User: An arginine juts from a loop of my target, an HD domain-containing protein from Eubacteriales, toward a nanobody.

The target sequence is: MIFDNFSYIKTEPLSGDIRTDVKNILLINGRSNTYIHVANVADRNALISKTYDLDHDKCVIAGLLHDISAVIRPEDMLKYAYENRLEVCEAERKYPFLLHQRLSKICAVEYFNISDEEILSAIECHTTLKKCPSKYEMSLFIADKLAWDREGLPPFYEEVNAALDISLEAACYKYMEYMVDNDMILCPHDNWIEAYEQLKNMGEIA

The starting nanobody is: EVQLVESGGGLVQAGGSLRLSCVASGINLEFYPLAWYRQPPGNERDWVATILLDGTKYADSVKGRFTVSRDNAKNTLYLQMNSLEPEDTATYYCWDDFGRIWGQGTLVTVSS

The two are predicted to dock like this:
Amino acid sequence: MIFDNFSYIKTEPLSGDIRTDVKNILLINGRSNTYIHVANVADRNALISKTYDLDHDKCVIAGLLHDISAVIRPEDMLKYAYENRLEVCEAERKYPFLLHQRLSKICAVEYFNISDEEILSAIECHTTLKKCPSKYEMSLFIADKLAWDREGLPPFYEEVNAALDISLEAACYKYMEYMVDNDMILCPHDNWIEAYEQLKNMGEIA
Amino acid sequence: EVQLVESGGGLVQAGGSLRLSCVASGINLEFYPLAWYRQPPGNERDWVATILLDGTKYADSVKGRFTVSRDNAKNTLYLQMNSLEPEDTATYYCWDDFGRIWGQGTLVTVSS
Repeated sequence: MIFDNFSYIKTEPLSGDIRTDVKNILLINGRSNTYIHVANVADRNALISKTYDLDHDKCVIAGLLHDISAVIRPEDMLKYAYENRLEVCEAERKYPFLLHQRLSKICAVEYFNISDEEILSAIECHTTLKKCPSKYEMSLFIADKLAWDREGLPPFYEEVNAALDISLEAACYKYMEYMVDNDMILCPHDNWIEAYEQLKNMGEIA
Repeated sequence: EVQLVESGGGLVQAGGSLRLSCVASGINLEFYPLAWYRQPPGNERDWVATILLDGTKYADSVKGRFTVSRDNAKNTLYLQMNSLEPEDTATYYCWDDFGRIWGQGTLVTVSS
């Protein structure tokens, strides 16, 4: 089980209520701010689920679990990936924190016994998105950006929210366009680049 | 236990310089996406600069005047602020974007 690889991670028996279990694990590992974030993302993703007729419980679970690997130190993520023969791309090698999305999926499977592929795939690409994204993947990607846990609203909030009234694809594209136009990406992941180019081409046709 | 502690704030004349420090404990600062934010009196926190490994980004309002840097041996993040203006008056915060942890802040007052 993934947590057994890290002597500093504390665990407790699961209650069977996912929100309680995620909160408890994050809090006992000193990550209360991460719990506030994932709870806000889960709540926002639940709202999107109503608009786009997605499964409410899947969207809540994906939101709660998407950053569960935050209990793992970033400097340990790359070593874990190599020892477990995960393929590591150049962006992940240079910026190991990008592995948190893939490790959160592994935590969801191994510790929380999640088997739903729509939940797991959304978690696995929640930072980078990917080419031909599902509605669950786009929903979580956007919920994560809009559920701002800092003071005020994100600078892209009005534009992304307006685009979200049109489609999930439009919202994802508007956020990505903001990041490109403002030169805010240090080393883009290949999945991010491919998703952006695909969504950009869709917007140019429409 | 992760903590970020800022220091180096104070009163400075317009056109002056200050160097802020943020000392990290409980994390290896080298591998974390770190940022400086500032909160002007009565306003929200504004992004100032980000550093991750050897990559840096700056808000337009501070480009060319502020420089973010890191000393991995001292586990310390720095903000060198030059050509200070009264509009730079704020409490400056160190932020760990991965851990979602703020420092306590250090006040910078720039007098005209």

What surrounds that arginine?

Advisor: In sequential numbering along each chain, it is the target's Arg150, met by the binder's Tyr37 and Asp97. Elsewhere, the binder's CDR1 lies against the target's Pro74 and Glu75, and CDR2 against Tyr95, Phe97 and Leu186. However plausible they look, all these structures and binding effects are computed, not measured.

User: Is binding preserved in the binder's D97Q mutant?

Advisor: No, it's predicted to be reduced. In CDR3, Asp97 forms a salt bridge with the target's Arg150, while uncharged glutamine finds no lasting partner. The starting design remains the current lead.

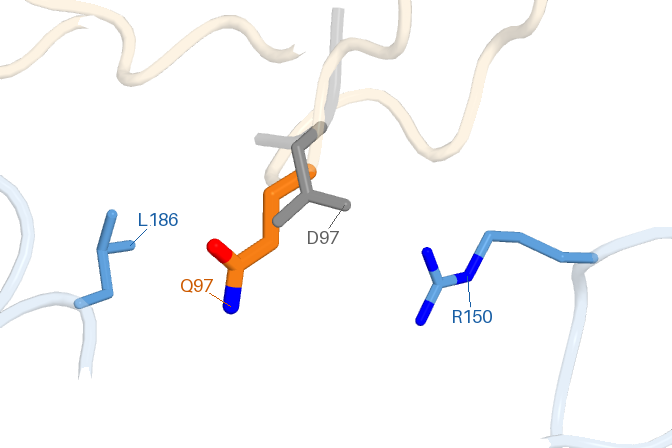
D97Q near the target's Arg150 and Leu186, with the old side chain gray, the new one orange and target residues blue. Throughout, dashed lines are the polar contacts of just the one model drawn; the text follows the consensus of the predictions, so the two can differ.

User: Does L52I with D97T do anything to binding?

Advisor: Not really, the pair is predicted to be neutral, so it isn't kept. In CDR2, isoleucine touches the target's Tyr95, Phe97 and Leu186 as leucine does. Threonine gives up the Arg150 salt bridge, so either that bridge is dispensable or isoleucine compensates.

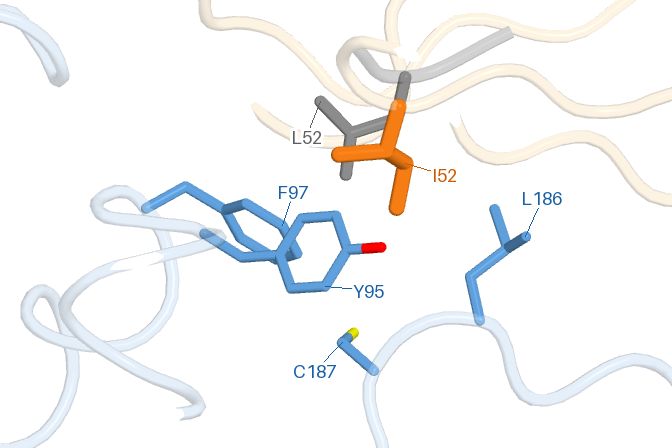
L52I beside the target's Tyr95, Phe97, Leu186 and Cys187.

User: Say we engineered in F31L and L52F. Gain, loss, or no real change?

Advisor: A large predicted loss. In the current lead, CDR1's Phe31 rests on the target's Glu75, and Leu52 on its hydrophobic patch. The mutant has no reliable modelled placement, so contacts can't tell us which mutation is responsible.

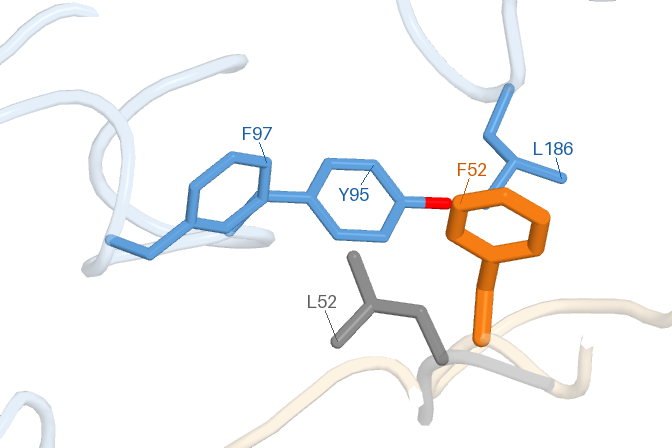
L52F overlaid on the earlier design's pose, by the target's Tyr95, Phe97 and Leu186.

User: Is binding preserved with G99N?

Advisor: Preserved and improved, in the prediction. CDR3's Gly99 only grazes the target's Arg31, Asn33 and Thr34, whereas asparagine's amide hydrogen-bonds to Arg31. The binder's Tyr32 also gains a hydrogen bond to the target's Glu75. This mutant becomes the current lead.

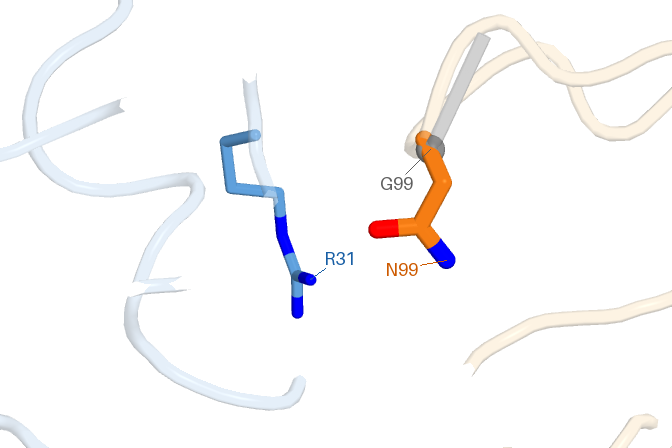
G99N next to the target's Arg31.

User: Do W95Y and N99E together affect binding?

Advisor: Yes, they're predicted to weaken it, and neither is kept. In CDR3, tyrosine packs against the target's Arg150, which tryptophan only brushes, and glutamate replaces the hydrogen bond to Arg31 with a salt bridge. But the binder's Tyr32 loses its bond to Glu75, and its Phe98 leaves the target's Phe97. Those losses may outweigh the new charge pair.

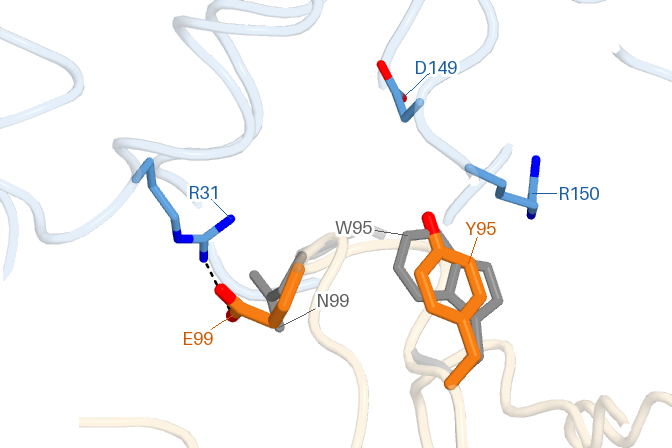
N99E and W95Y with the target's Arg31, Asp149 and Arg150.

User: Say we added G55D. Gain, loss, or no real change?

Advisor: A predicted gain. Gly55 in CDR2 makes no lasting contact. Aspartate forms a salt bridge with the target's Lys94, and both hydrogen-bonds to and leans on its Tyr95. A carboxylate seems well suited to these neighbors, and G55D joins G99N in the current lead.

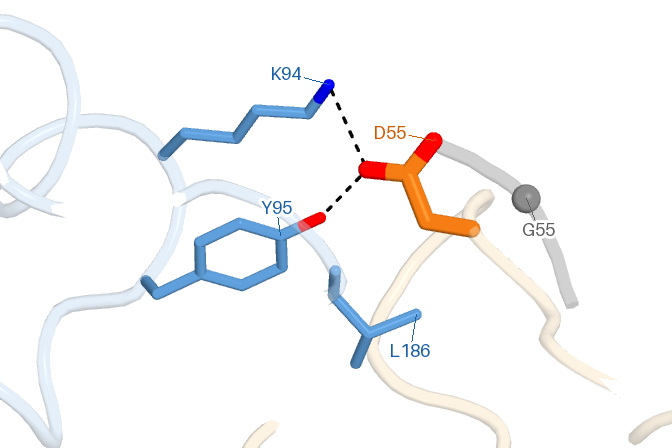
G55D among the target's Lys94, Tyr95 and Leu186.

User: Does binding survive K57E?

Advisor: No, it's predicted to fall sharply. CDR2's Lys57 pairs with the target's Asp183, hydrogen-bonds to the Ile185 backbone and lies along Leu186. Glutamate keeps only the Leu186 contact, and the binder's Lys63 loses its own bridge to Asp183. Placing an acid opposite an acid probably pushes this edge apart.

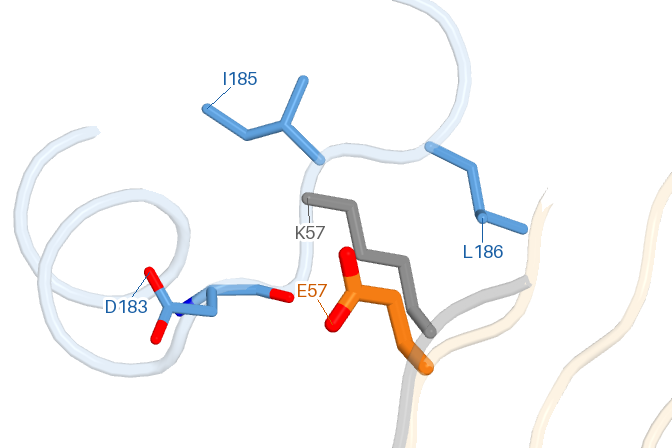
K57E facing the target's Asp183, Ile185 and Leu186.

User: Does E30D with L52F do anything?

Advisor: Yes, it strengthens predicted binding, and both mutations enter the current lead. Position 30 in CDR1 has no steady contact either way. Leu52 here touches the target's Tyr95 and Phe97, and the larger phenylalanine reaches Leu186 too. The binder's Asn28 now meets Glu75 and its Phe31 meets Pro74 and Pro96, although Asn99 loses its bond to Arg31. Neither mutation can be credited alone, but the result casts suspicion on F31L in the earlier pairing.

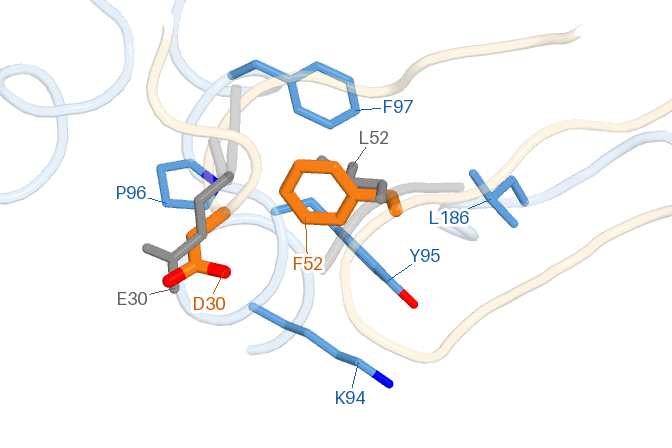
L52F and E30D, with the target's Lys94, Tyr95, Pro96, Phe97 and Leu186.

User: Say we made F31G. Gain, loss, or no real change?

Advisor: A predicted loss. The Phe31 ring covers the target's Pro74, Glu75 and Pro96, a surface glycine hardly reaches. The binder's Asn28 and Tyr32 also let go of Glu75, and new contacts elsewhere apparently don't compensate.

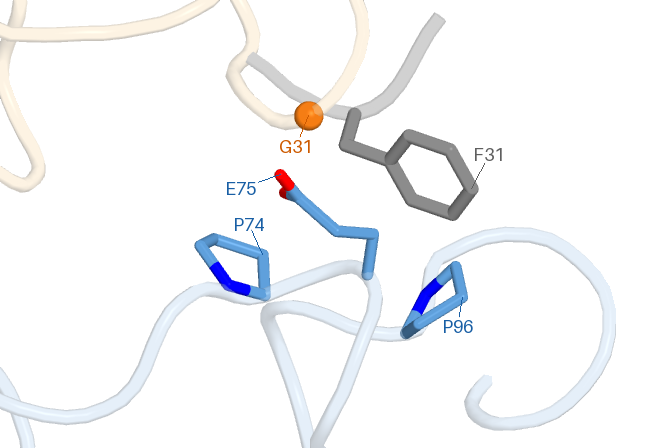
F31G by the target's Pro74, Glu75 and Pro96.

User: Is binding preserved with F98Q?

Advisor: No, it's greatly reduced in the model. CDR3's Phe98 nestles against the target's Ala70, Pro74 and Met77. Polar glutamine leaves that greasy spot and touches Phe97 instead, while CDR1 and Phe52 lose contacts too. The ring probably helps seat the neighboring loops.

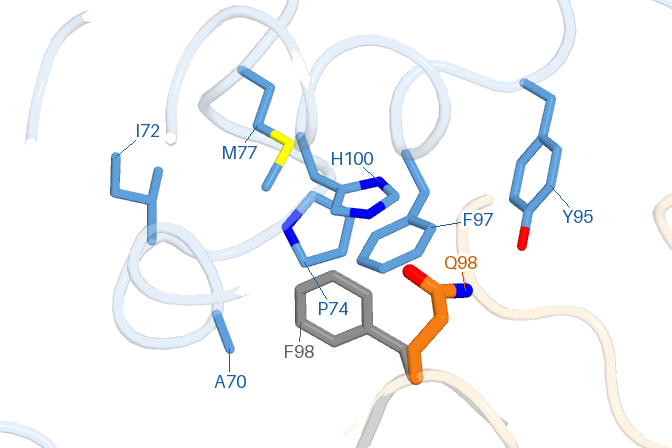
F98Q amid target residues including Ala70, Pro74, Met77 and Phe97.

User: Does W95Y alone do anything?

Advisor: Not really, it's computed as neutral and isn't adopted. In the current lead, Trp95 packs against the target's Arg150. Tyrosine only skims Arg150 and Asp149, with some contacts gained elsewhere. That points to N99E as the likelier problem earlier, though the background has changed.

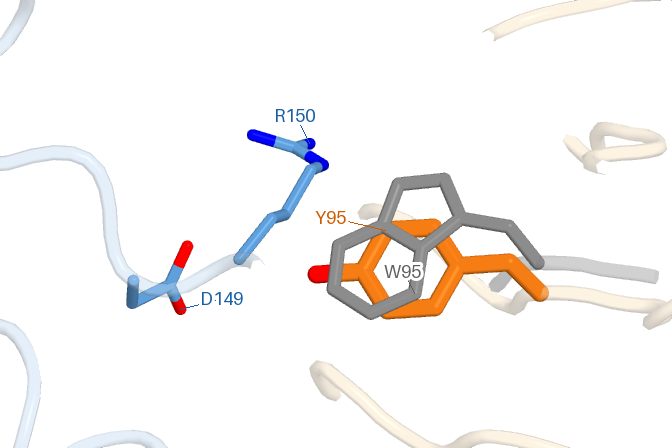
W95Y near the target's Asp149 and Arg150.

User: Say we introduced R100G and I101L. Gain, loss, or no real change?

Advisor: A large predicted loss. CDR3's Arg100 forms salt bridges with the target's Asp67 and Asp149, and hydrogen bonds with His37 and Asn33. Glycine retains only a faint touch on Asp149. Leucine sits closer against Asn33 than isoleucine does, but CDR1 loses contacts with Glu75. Emptying the acidic site is the likely cause, although the pair doesn't isolate it.

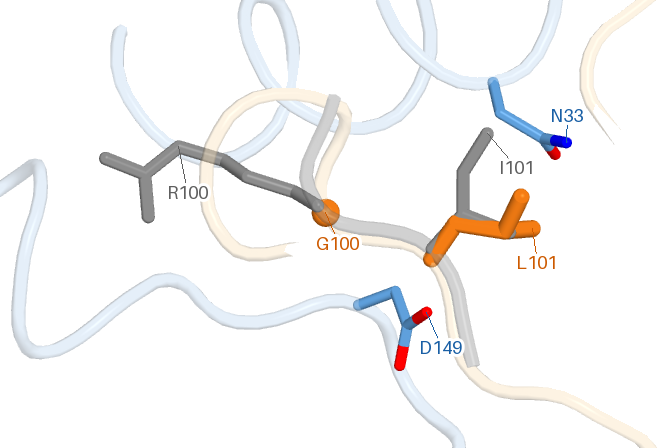
R100G and I101L by the target's Asn33 and Asp149, with the old binder overlaid on the new pose.

User: Is binding preserved with F31Y?

Advisor: Yes, predicted binding is essentially preserved. Tyrosine covers the target's Pro74, Glu75 and Pro96 just as phenylalanine does, and its hydroxyl adds no evident benefit. The current lead keeps Phe31.

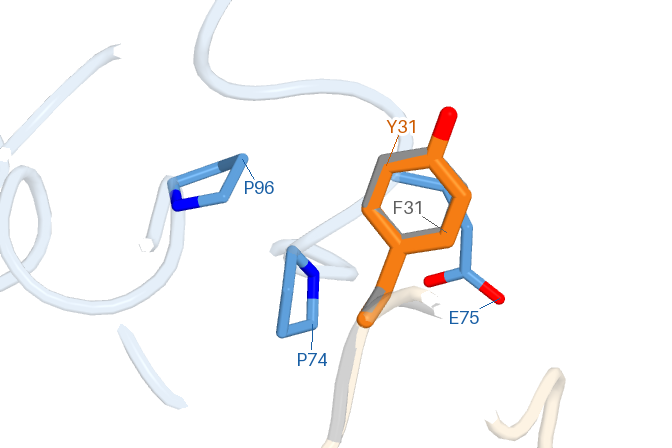
F31Y against the target's Pro74, Glu75 and Pro96.

User: Do Y32F and F52W together change binding?

Advisor: Yes, they're predicted to weaken it greatly. CDR1's Tyr32 packs on the target's Pro74 and Glu75 and hydrogen-bonds to Glu75. Phenylalanine, lacking the hydroxyl, only brushes Pro74 and Phe97. Tryptophan keeps Phe52's partners, but the binder's Asn28, Phe31 and Pro33 all lose contacts. The missing hydroxyl, the extra bulk or both could be unseating CDR1.

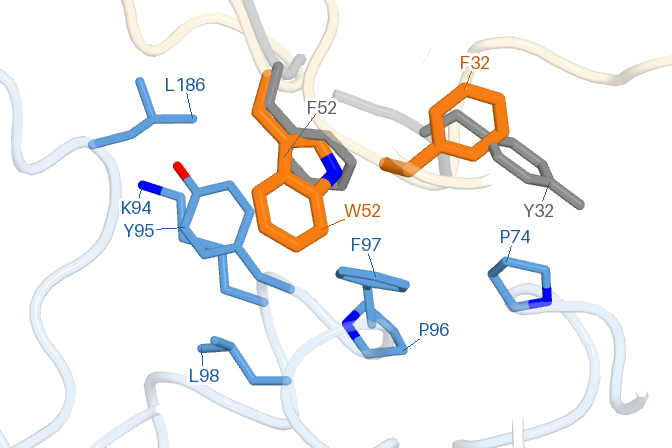
F52W and Y32F among target residues including Pro74, Tyr95, Phe97 and Leu186.

User: Say we chose F31M. Gain, loss, or no real change?

Advisor: A large predicted loss. Methionine keeps the target's Glu75 but misses both prolines, and the binder's Asn28 and Tyr32 come off Glu75. A flexible chain seems a poor substitute for a flat ring, though the contacts don't explain why it fares worse than glycine.

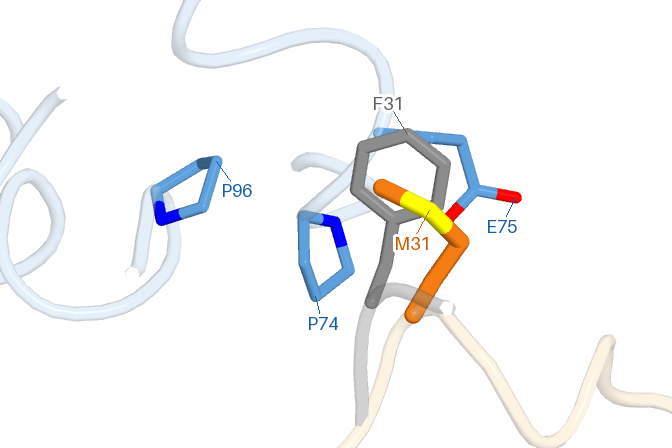
F31M alongside the target's Pro74, Glu75 and Pro96.

User: Does binding hold up with R100K?

Advisor: Yes, it's essentially preserved in the prediction, and the current lead stays. Lysine keeps arginine's salt bridge to the target's Asp149, its backbone bond to Asn33 and its packing. It gives up the Asp67 bridge and the His37 hydrogen bond, so a long positive side chain appears sufficient.

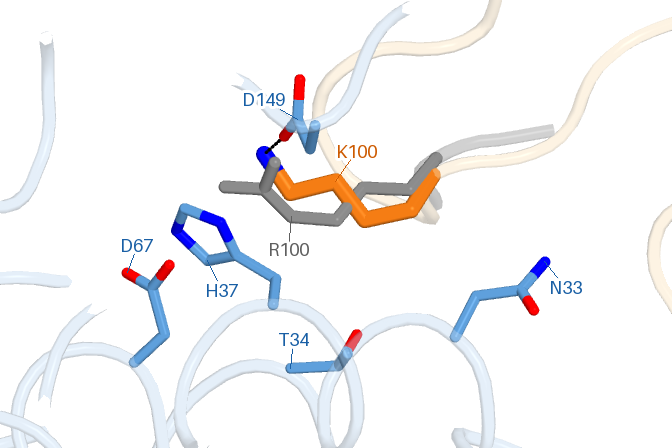
R100K with the target's Asn33, Thr34, His37, Asp67 and Asp149.

User: Does F31V do anything to binding?

Advisor: Yes, it weakens predicted binding. Valine touches the target's Pro74 and Glu75 but falls short of Pro96, and the binder's Asn28 and Tyr32 again lose Glu75. Being hydrophobic seems not to be enough here.

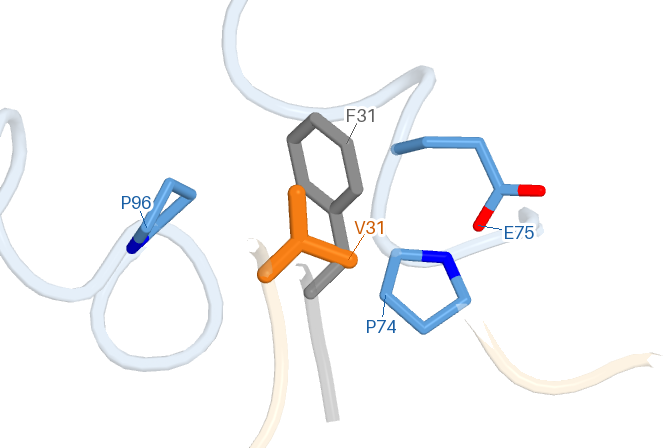
F31V close to the target's Pro74, Glu75 and Pro96.

User: Say we combined D55S and R100K. Gain, loss, or no real change?

Advisor: A predicted loss. Serine trades aspartate's bonds with the target's Lys94 and Tyr95 for a hydrogen bond to the Leu186 backbone, and the binder's Lys63 loses its bridge to Asp183. Lys100 makes the same contacts as when it is neutral alone, so D55S is the probable cause.

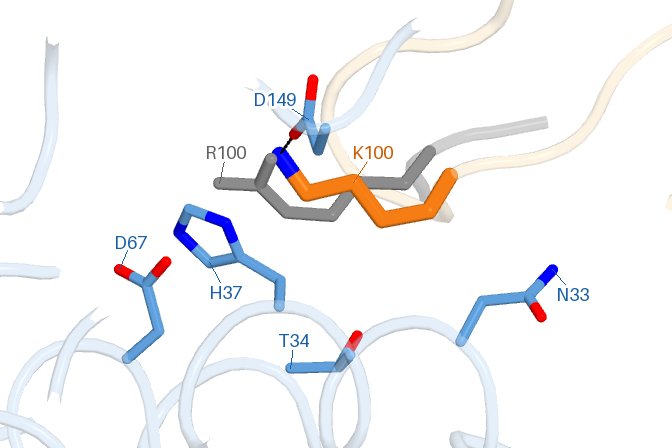
R100K surrounded by the target's Asn33, Thr34, His37, Asp67 and Asp149.

User: Which design comes out best?

Advisor: The current lead, carrying E30D, L52F, G55D and G99N. It is predicted to bind far better than the start, with a confidently modelled interface.

Its sequence is: EVQLVESGGGLVQAGGSLRLSCVASGINLDFYPLAWYRQPPGNERDWVATIFLDDTKYADSVKGRFTVSRDNAKNTLYLQMNSLEPEDTATYYCWDDFNRIWGQGTLVTVSS

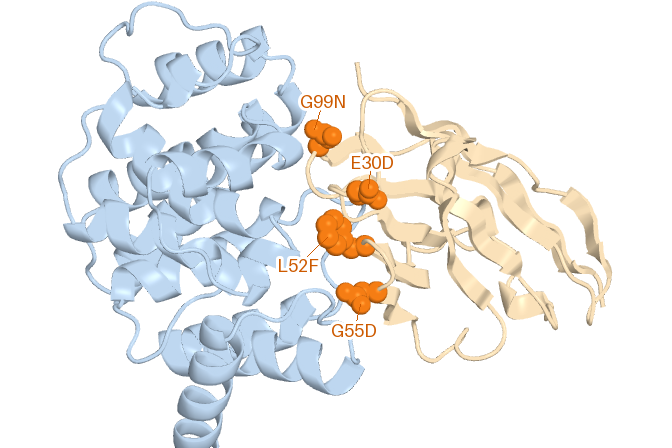
The final complex, with the target pale blue, the binder pale orange and side chains that differ from the start as orange spheres.

User: What does this target want from a binder?

Advisor: The predictions favor aromatic rings on its nonpolar patches. That means phenylalanine or tyrosine at binder position 31, over the target's Pro74 and Pro96, and phenylalanine at 98, against Ala70, Pro74 and Met77. Position 52 suits a hydrophobic side chain, with phenylalanine in the best design. Tyr32 is worth keeping, since many weaker mutants lose its hold on the target's Glu75.

They also favor matched charges: aspartate at binder position 55 for the target's Lys94, lysine at 57 for Asp183, and arginine or lysine at 100 for Asp149. Asparagine is preferred to glycine at 99, while the binder's Trp95 and Asp97, opposite Arg150, tolerate some replacements.

They argue against nonaromatic residues at 31, glutamine at 97 or 98, and an acid at 57. From paired mutations, and so less certainly, they also disfavor serine at 55, glutamate at 99, glycine at 100, and Y32F combined with F52W.